# Fitting a helical minibinder to a ferredoxin family protein

A phenylalanine on a short helix is the landmark of this site, a surface of a ferredoxin family protein from the FCB group. Leucines, prolines and cysteines lie nearby, with charged residues around them. The binder is an 81-residue miniprotein. All structures and binding effects described here are computed predictions, and none is a laboratory measurement.

Target sequence: MDNKDCLDRSAQSSPKKRKKSVESIEIDGDLCKGCDICIEFCPVDVFQASNKLNRRGYYLPIVADMEKCPGCQLCELLCPELAIVITYAQKSDNTETK

Starting binder: SSEKRELAEKEIDKFADKLANMLRRLKDKEWADHIAERLDQIGEVLHDYYVDNYGVDEDDMDEIVDDFKDRIRDVVEEVLQ

Co-folded model of the target and the binder:
């Protein structure tokens, strides 16, 4: 059992598995049909509606606050058009991954 | 506690309602199949979100997420046929 502070409770503290931060979130405007699933399902409200139309007349979402994104991937997993790609930042050193 | 579990159950039920409604409304068999392929990952994301951010018990979340996945799997089957 790994102890972080010598006060480890045996039942509760699990280390977080999050090892990367998000570098970019891209929305493919040619694939997106403006269904708003990413807006509705994102738990931290990274996406917002916009006035930007794609070539088929759909209003595209925008990435309004990428800094809130924990990298959970729900938007990628749910998007019907597979229009969203998350890229994760590379860690240089001093990572908790290990 | 039972309060945190009840919160997570209600929120997961809302999530499931939205997803089921979207699957039925879009009637996109390709998307339904993609959801089924990713359902374990979606479940894991939801599990970890409520454990990490709301402190819900991991075993409770396992149960809640298992029920969620079963429900969505049934909806996917409806859409595919």
């Amino acid at each position: 059992m790994d102890n972080k502070d010598c006060l480890d409770r045996s039942a509760q503290s699990s280390p977080k598995k999050r090892k990367k931060s998000v570098e970019s979130i891209e929305i493919d405007g040619d694939l997106c049909k403006g269904c708003d699933i990413c807006i509705e399902f994102c738990p931290v409200d990274v996406f917002q509606a916009s006035n930007k139309l794609n070539r088929r007349g759909y209003y595209l979402p925008i990435v309004a606050d990428m800094e809130k994104c924990p990298g959970c991937q729900l938007c990628e997993l749910l998007c019907p058009e597979l229009a969203i790609v998350i890229t994760y930042a590379q860690k240089s050193d001093n990572t908790e991954t290990k | 506690s039972s309060e945190k579990r009840e919160l997570a159950e209600k929120e997961i039920d809302k999530f499931a309602d939205k997803l089921a409604n979207m699957l039925r409304r879009l009637k996109d068999k390709e998307w339904a199949d993609h959801i089924a392929e990713r359902l374990d990952q979606i479940g894991e994301v939801l599990h970890d979100y409520y454990v990490d951010n709301y402190g819900v018990d991991e075993d409770d979340m396992d149960e809640i997420v298992d029920d969620f996945k079963d429900r969505i799997r049934d909806v996917v089957e409806e859409v595919l046929q």

Binder helix 1 lies against target I37, E40 and F41, while helix 2 runs past target P80, L78, L77, L74 and P43. Every replacement is made in the binder, and each design is built on, and compared with, the best design so far.

## The patch around target F41, L74 and L77

The first design, V45D, replaces a helix 2 valine that packs against target C72 and L74. Predicted recognition of the target is far poorer. No reliable bound arrangement emerges, probably because a carboxylate must shed water to sit against this nonpolar surface and gains little in return.

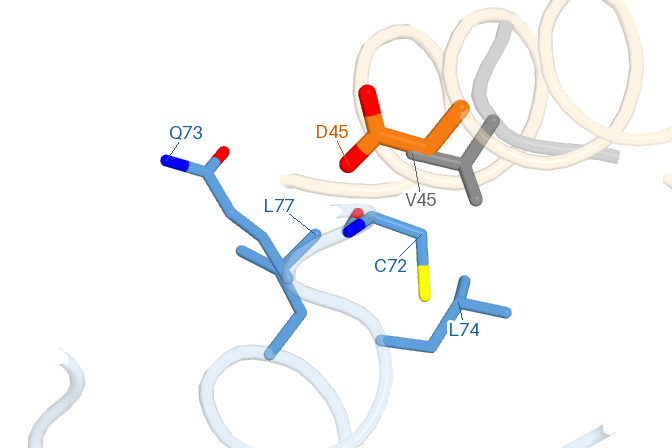
Binder V45D near target C72, L74 and L77, with the old side chain in gray, the new one in orange and target residues in blue. Dashes in these pictures mark polar contacts in a single prediction; the text counts only contacts that most of the models share.

K18R/L19V changes two helix 1 residues that touch target F41; the lysine also hydrogen-bonds to the backbone of target E40. Modelled affinity is reduced. Both new residues keep those contacts, but the binder shifts position. The shorter valine may fit less snugly, although the two effects cannot be separated.

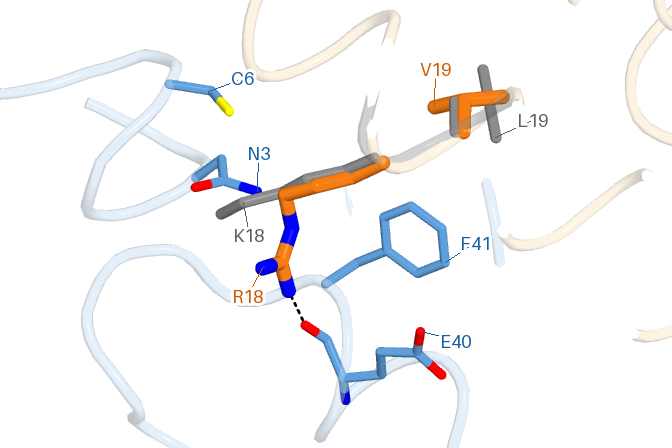
K18R/L19V beside target E40 and F41, with the old binder laid onto the new pose.

F15Y adds a hydroxyl to a ring that spans target F41 and L74. All told, this variant is predicted to bind more weakly. The tyrosine keeps target F41 but loses L74, suggesting that a polar group disturbs the fit between them.

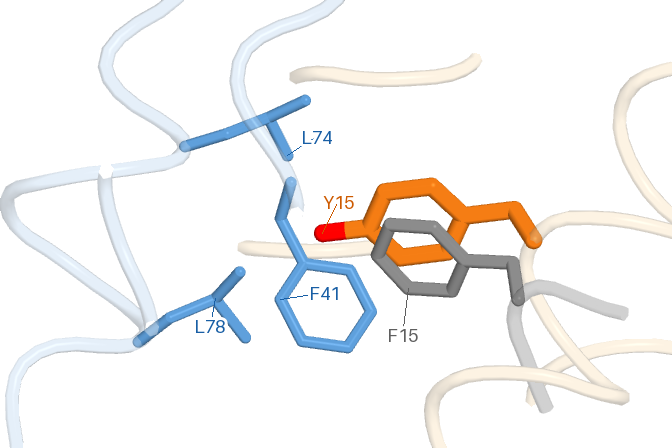
F15Y with target F41, L74 and L78.

L19N puts a small amide in place of the leucine resting on target F41. In the prediction, it hurts binding severely, and the binder finds no convincing placement. An amide likely makes a poor substitute for hydrocarbon against an aromatic ring.

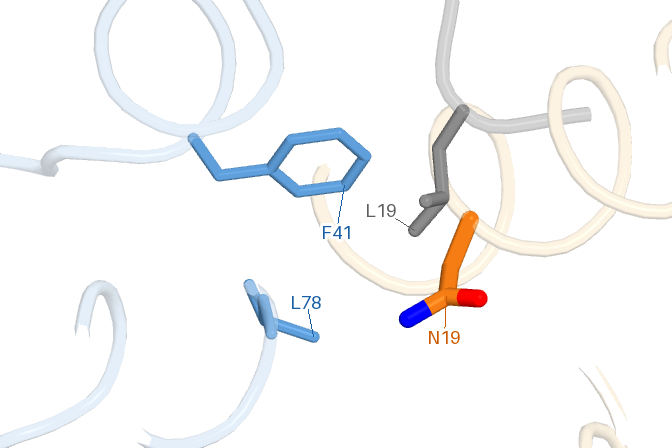
L19N with target F41 and L78.

K18E/L26I reverses the charge of the lysine that meets target E40 and F41, and alters a leucine with no steady target contact. Computed affinity falls, and the bound position becomes uncertain. Repulsion from target E40 is plausible, but an effect of L26I on the binder's fold cannot be excluded.

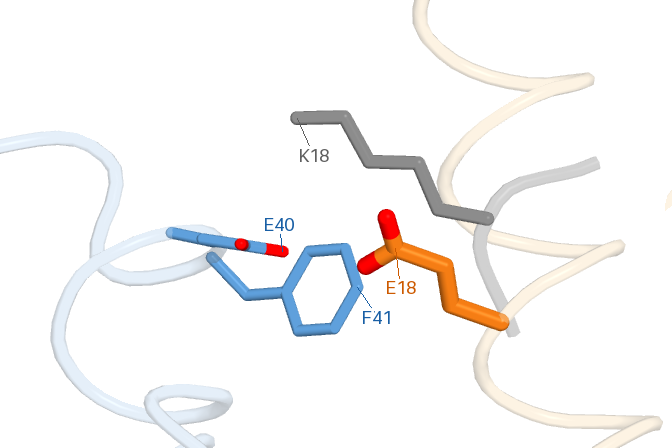
K18E beside target E40 and F41.

In I42Y/D52L, the isoleucine being replaced packs on target L77, whereas the aspartate has no lasting partner on the target. This binder is expected to stick far less well than the best design so far. The complex cannot be modelled with confidence. Tyrosine may be too bulky here, though D52L could also contribute.

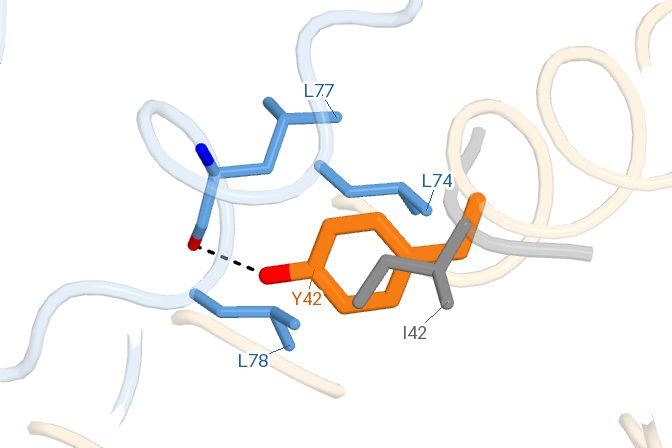
I42Y among target L74, L77 and L78.

L19Q offers a longer amide in place of the leucine on target F41. Predicted recognition is poorer. The glutamine still touches F41, while binder H34 gains a hydrogen bond to the backbone of target C79 and binder I42 reaches target L78. These gains apparently cannot offset the lost hydrophobicity. Glutamine's extra methylene may explain why it costs less than asparagine.

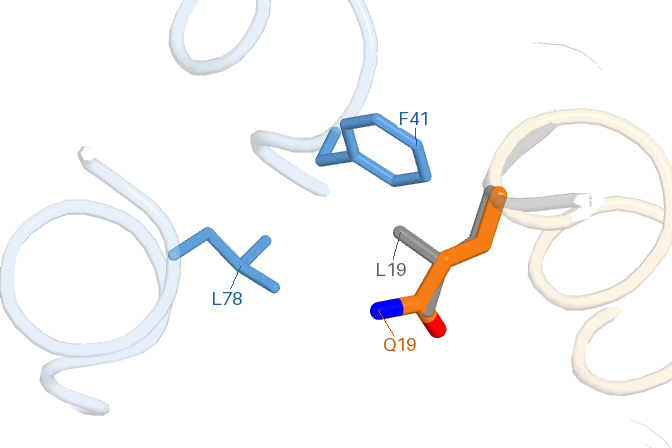
L19Q near target F41 and L78, with the old binder laid onto the new pose.

V45L/Y49W enlarges the valine on target C72 and L74 together with the tyrosine on target P43. Modelled affinity is reduced. The leucine additionally reaches target Q73 and L77, the tryptophan leaves P43 for target P70 and C72, and the binder shifts. The combined bulk may push the helix out of its seat; touching more residues need not mean fitting better.

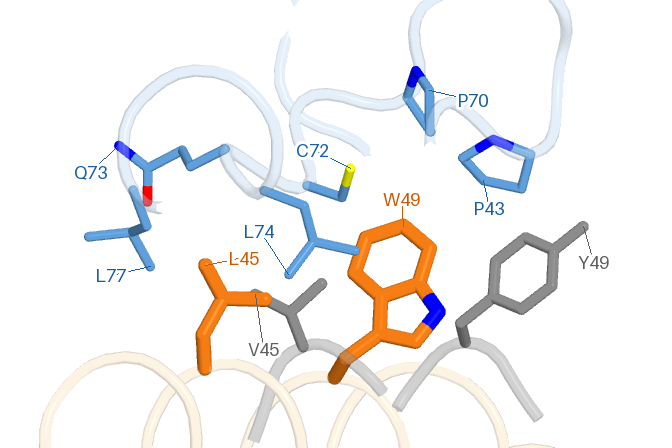
V45L/Y49W with target P43, P70, C72, Q73, L74 and L77.

## The flanks of the patch

R25K/R38N exchanges two arginines: binder R25 makes no steady target contact, and R38 lies against target L77. All told, the variant is predicted to bind about as before, and it is not carried forward. The lysine stays clear of the target and the asparagine still touches L77, so arginine's length and charge seem dispensable at position 38.

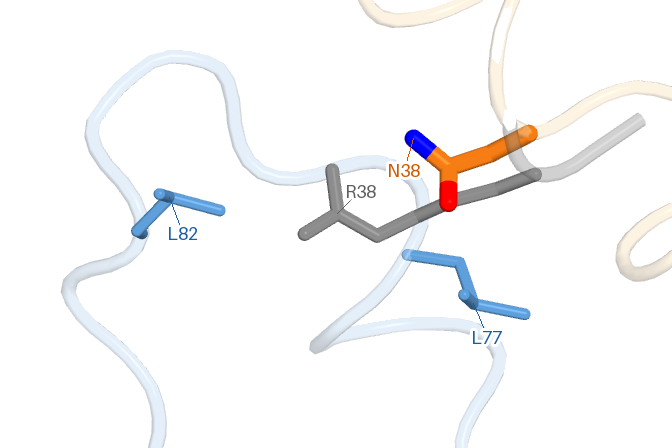
R38N near target L77 and L82.

R38M/Q41R replaces two residues that both lean on target L77. The pair appears to hurt computed binding. Both new side chains still touch L77, so the contacts do not explain the loss, and neither replacement can be blamed alone.

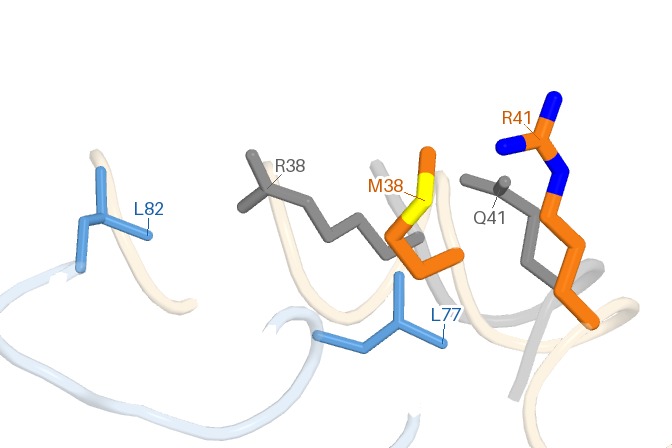
R38M/Q41R near target L77 and L82.

F15E substitutes an acid for the ring bridging target F41 and L74. Predicted affinity falls. The glutamate only grazes F41 and loses L74, although binder I42 picks up target L78. Together with F15Y, this suggests that position 15 needs a wholly nonpolar side chain reaching both partners.

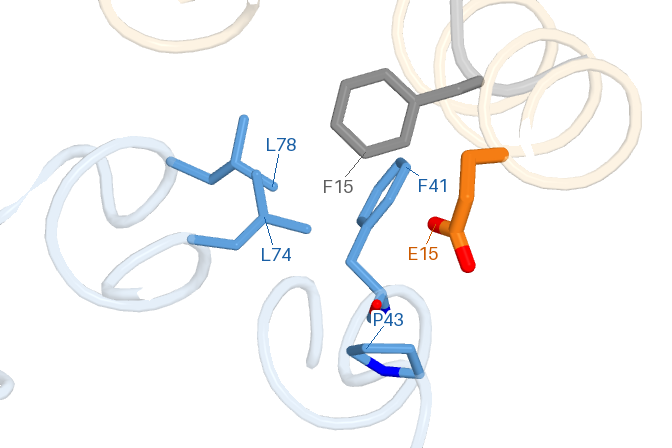
F15E with target F41, P43, L74 and L78.

Q41E turns the glutamine on target L77 into an acid of similar shape. This binder is expected to stick about as well as the best design so far, which is retained. The contact persists, presumably through the side chain's carbon stem, leaving the charged tip in water.

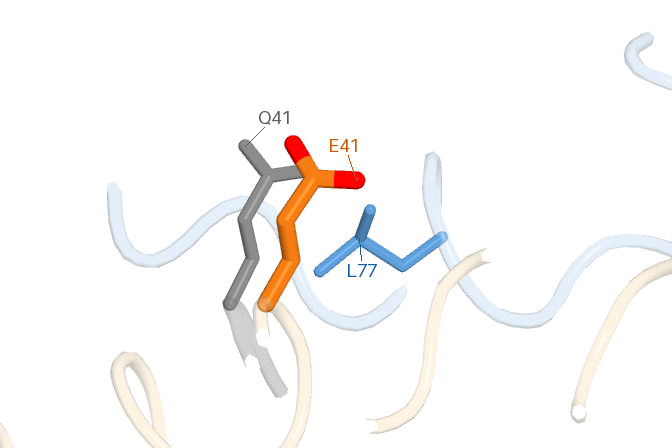
Q41E beside target L77.

## The outer edges of the site

Y50L/D52W changes two residues near the end of helix 2, neither in steady contact with the target. Predicted recognition is better, and both replacements are carried forward. The tryptophan packs against target K19 and P70, while the leucine has no regular target partner. A broad ring suits proline and the carbon chain of lysine, making D52W the likelier cause, though it is not tested alone.

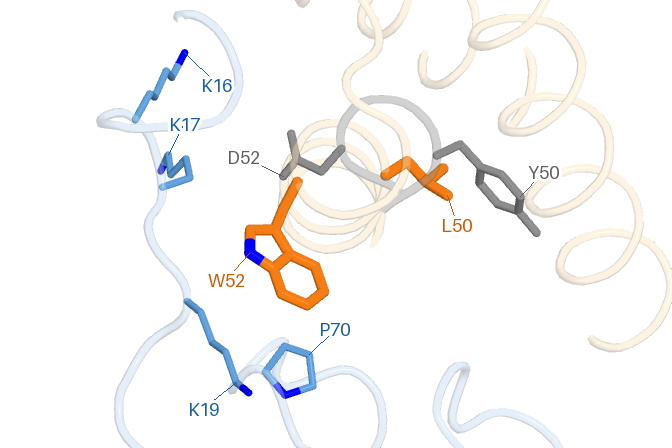
Y50L/D52W with target K16, K17, K19 and P70.

W31Y/V56N alters a tryptophan that packs on target I37 and P80 and hydrogen-bonds to the backbone of target L78, plus a loop valine with no steady target contact. Modelled affinity is essentially unchanged, and the pair is set aside. Tyrosine preserves all of these interactions, probably because it too combines a ring with a hydrogen-bond donor. Binder H34 gains target P80, while binder I35 loses target L78.

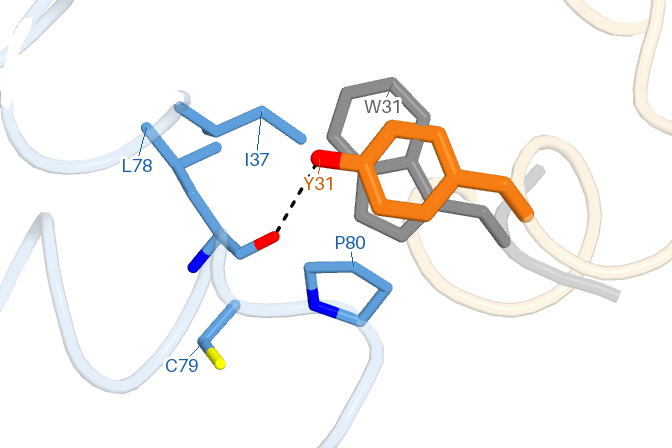
W31Y with target I37, L78, C79 and P80.

M22R replaces a helix 1 methionine that now packs on target I37 and F41. All told, the variant is predicted to bind more strongly, and it becomes the best design so far. The arginine trades that packing for a salt bridge with target E40 and a hydrogen bond to the backbone of target C35. Its long reach and positive tip seem well matched to this acidic edge.

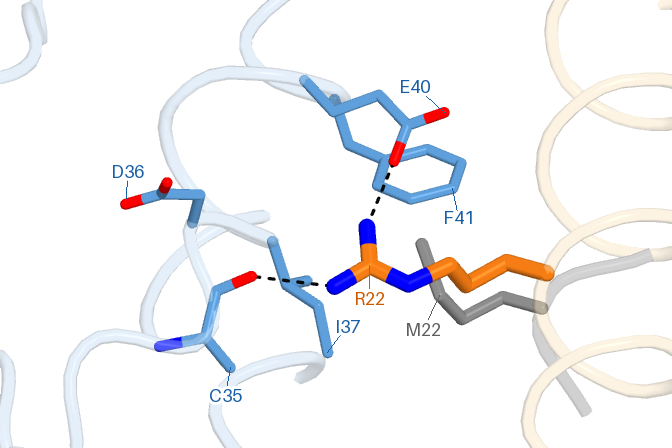
M22R with target C35, D36, I37, E40 and F41.

## The middle of helix 2

V45A trims the valine that, in the current design, touches target C72, L74 and L77. It appears to help computed binding and is kept. Alanine touches only L74, and binder W52 renews its packing on target K19. A smaller nonpolar group may let the helix settle more comfortably, a reading consistent with the losses seen for aspartate and for leucine paired with Y49W.

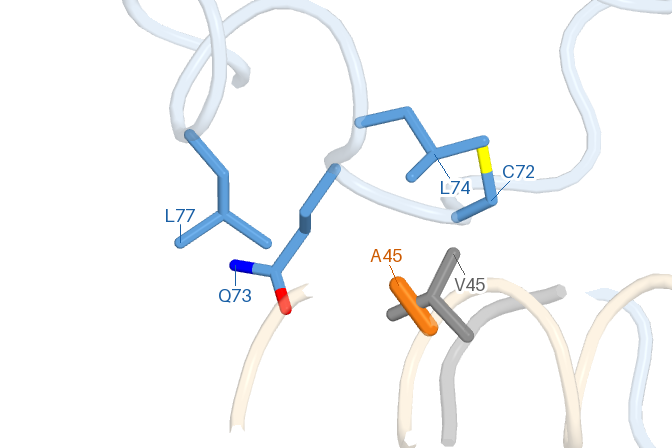
V45A with target C72, Q73, L74 and L77.

K18N/I42R replaces the lysine on target E40 and F41 and the isoleucine on target L77 and L78. Predicted affinity falls sharply, and no dependable complex results, so the previous design stands. Asparagine may be too short to do the lysine's work, and arginine would bring a charge against leucines; either could account for the loss.

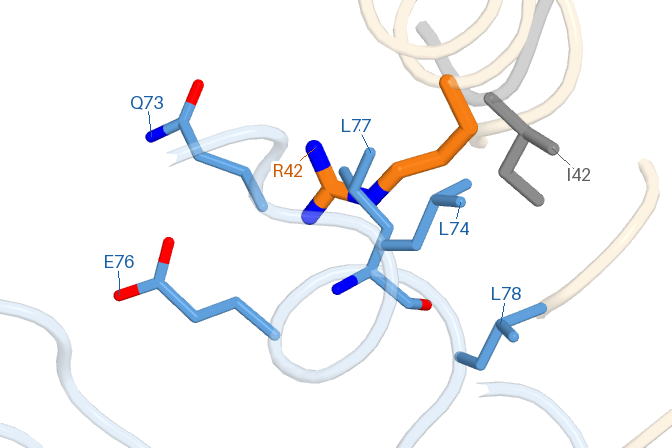
I42R near target L74, E76, L77 and L78, with the variant laid onto the earlier design's pose.

## What the target asks of a binder

The best design overall carries M22R/V45A/Y50L/D52W. It is predicted to bind far better than the starting binder, with a confidently modelled interface.

Final binder: SSEKRELAEKEIDKFADKLANRLRRLKDKEWADHIAERLDQIGEALHDYLVWNYGVDEDDMDEIVDDFKDRIRDVVEEVLQ

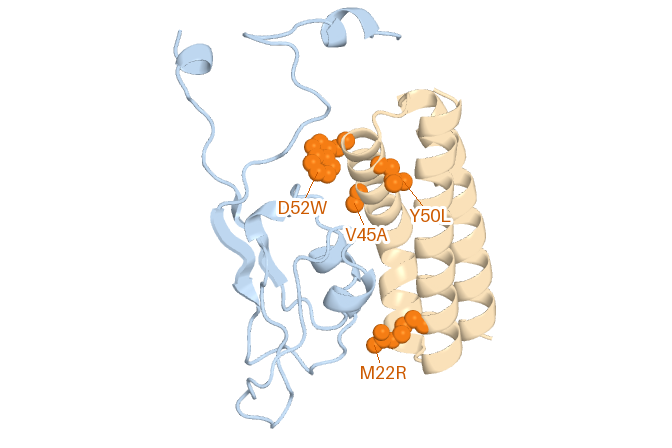
The whole final complex, with the target in pale blue, the binder in pale orange and side chains that differ from the start as orange spheres.

The predictions favor a nonpolar centre of closely matched size: binder F15 across target F41 and L74, binder L19 on target F41, and a small alanine at binder position 45 against target L74. Binder I42 on target L77 and L78, and binder K18 at the backbone of target E40, also look worth keeping, although both are changed only in pairs.

Around this centre, the models favor arginine at binder position 22 for target E40 and C35, and probably tryptophan at position 52 for target K19 and P70. Position 31 accepts either tryptophan or tyrosine, while positions 38 and 41 tolerate some polar alternatives. The final model also has binder H34 hydrogen-bonding to the backbone of target L77 and C79, and binder D48 pairing with target K17, though neither position is tested.

The predictions argue against polar or charged groups at binder positions 15, 19 and 45 and, less certainly, against extra bulk at 42 and 45. They favor keeping charge at the rim, where it can reach water or an oppositely charged partner.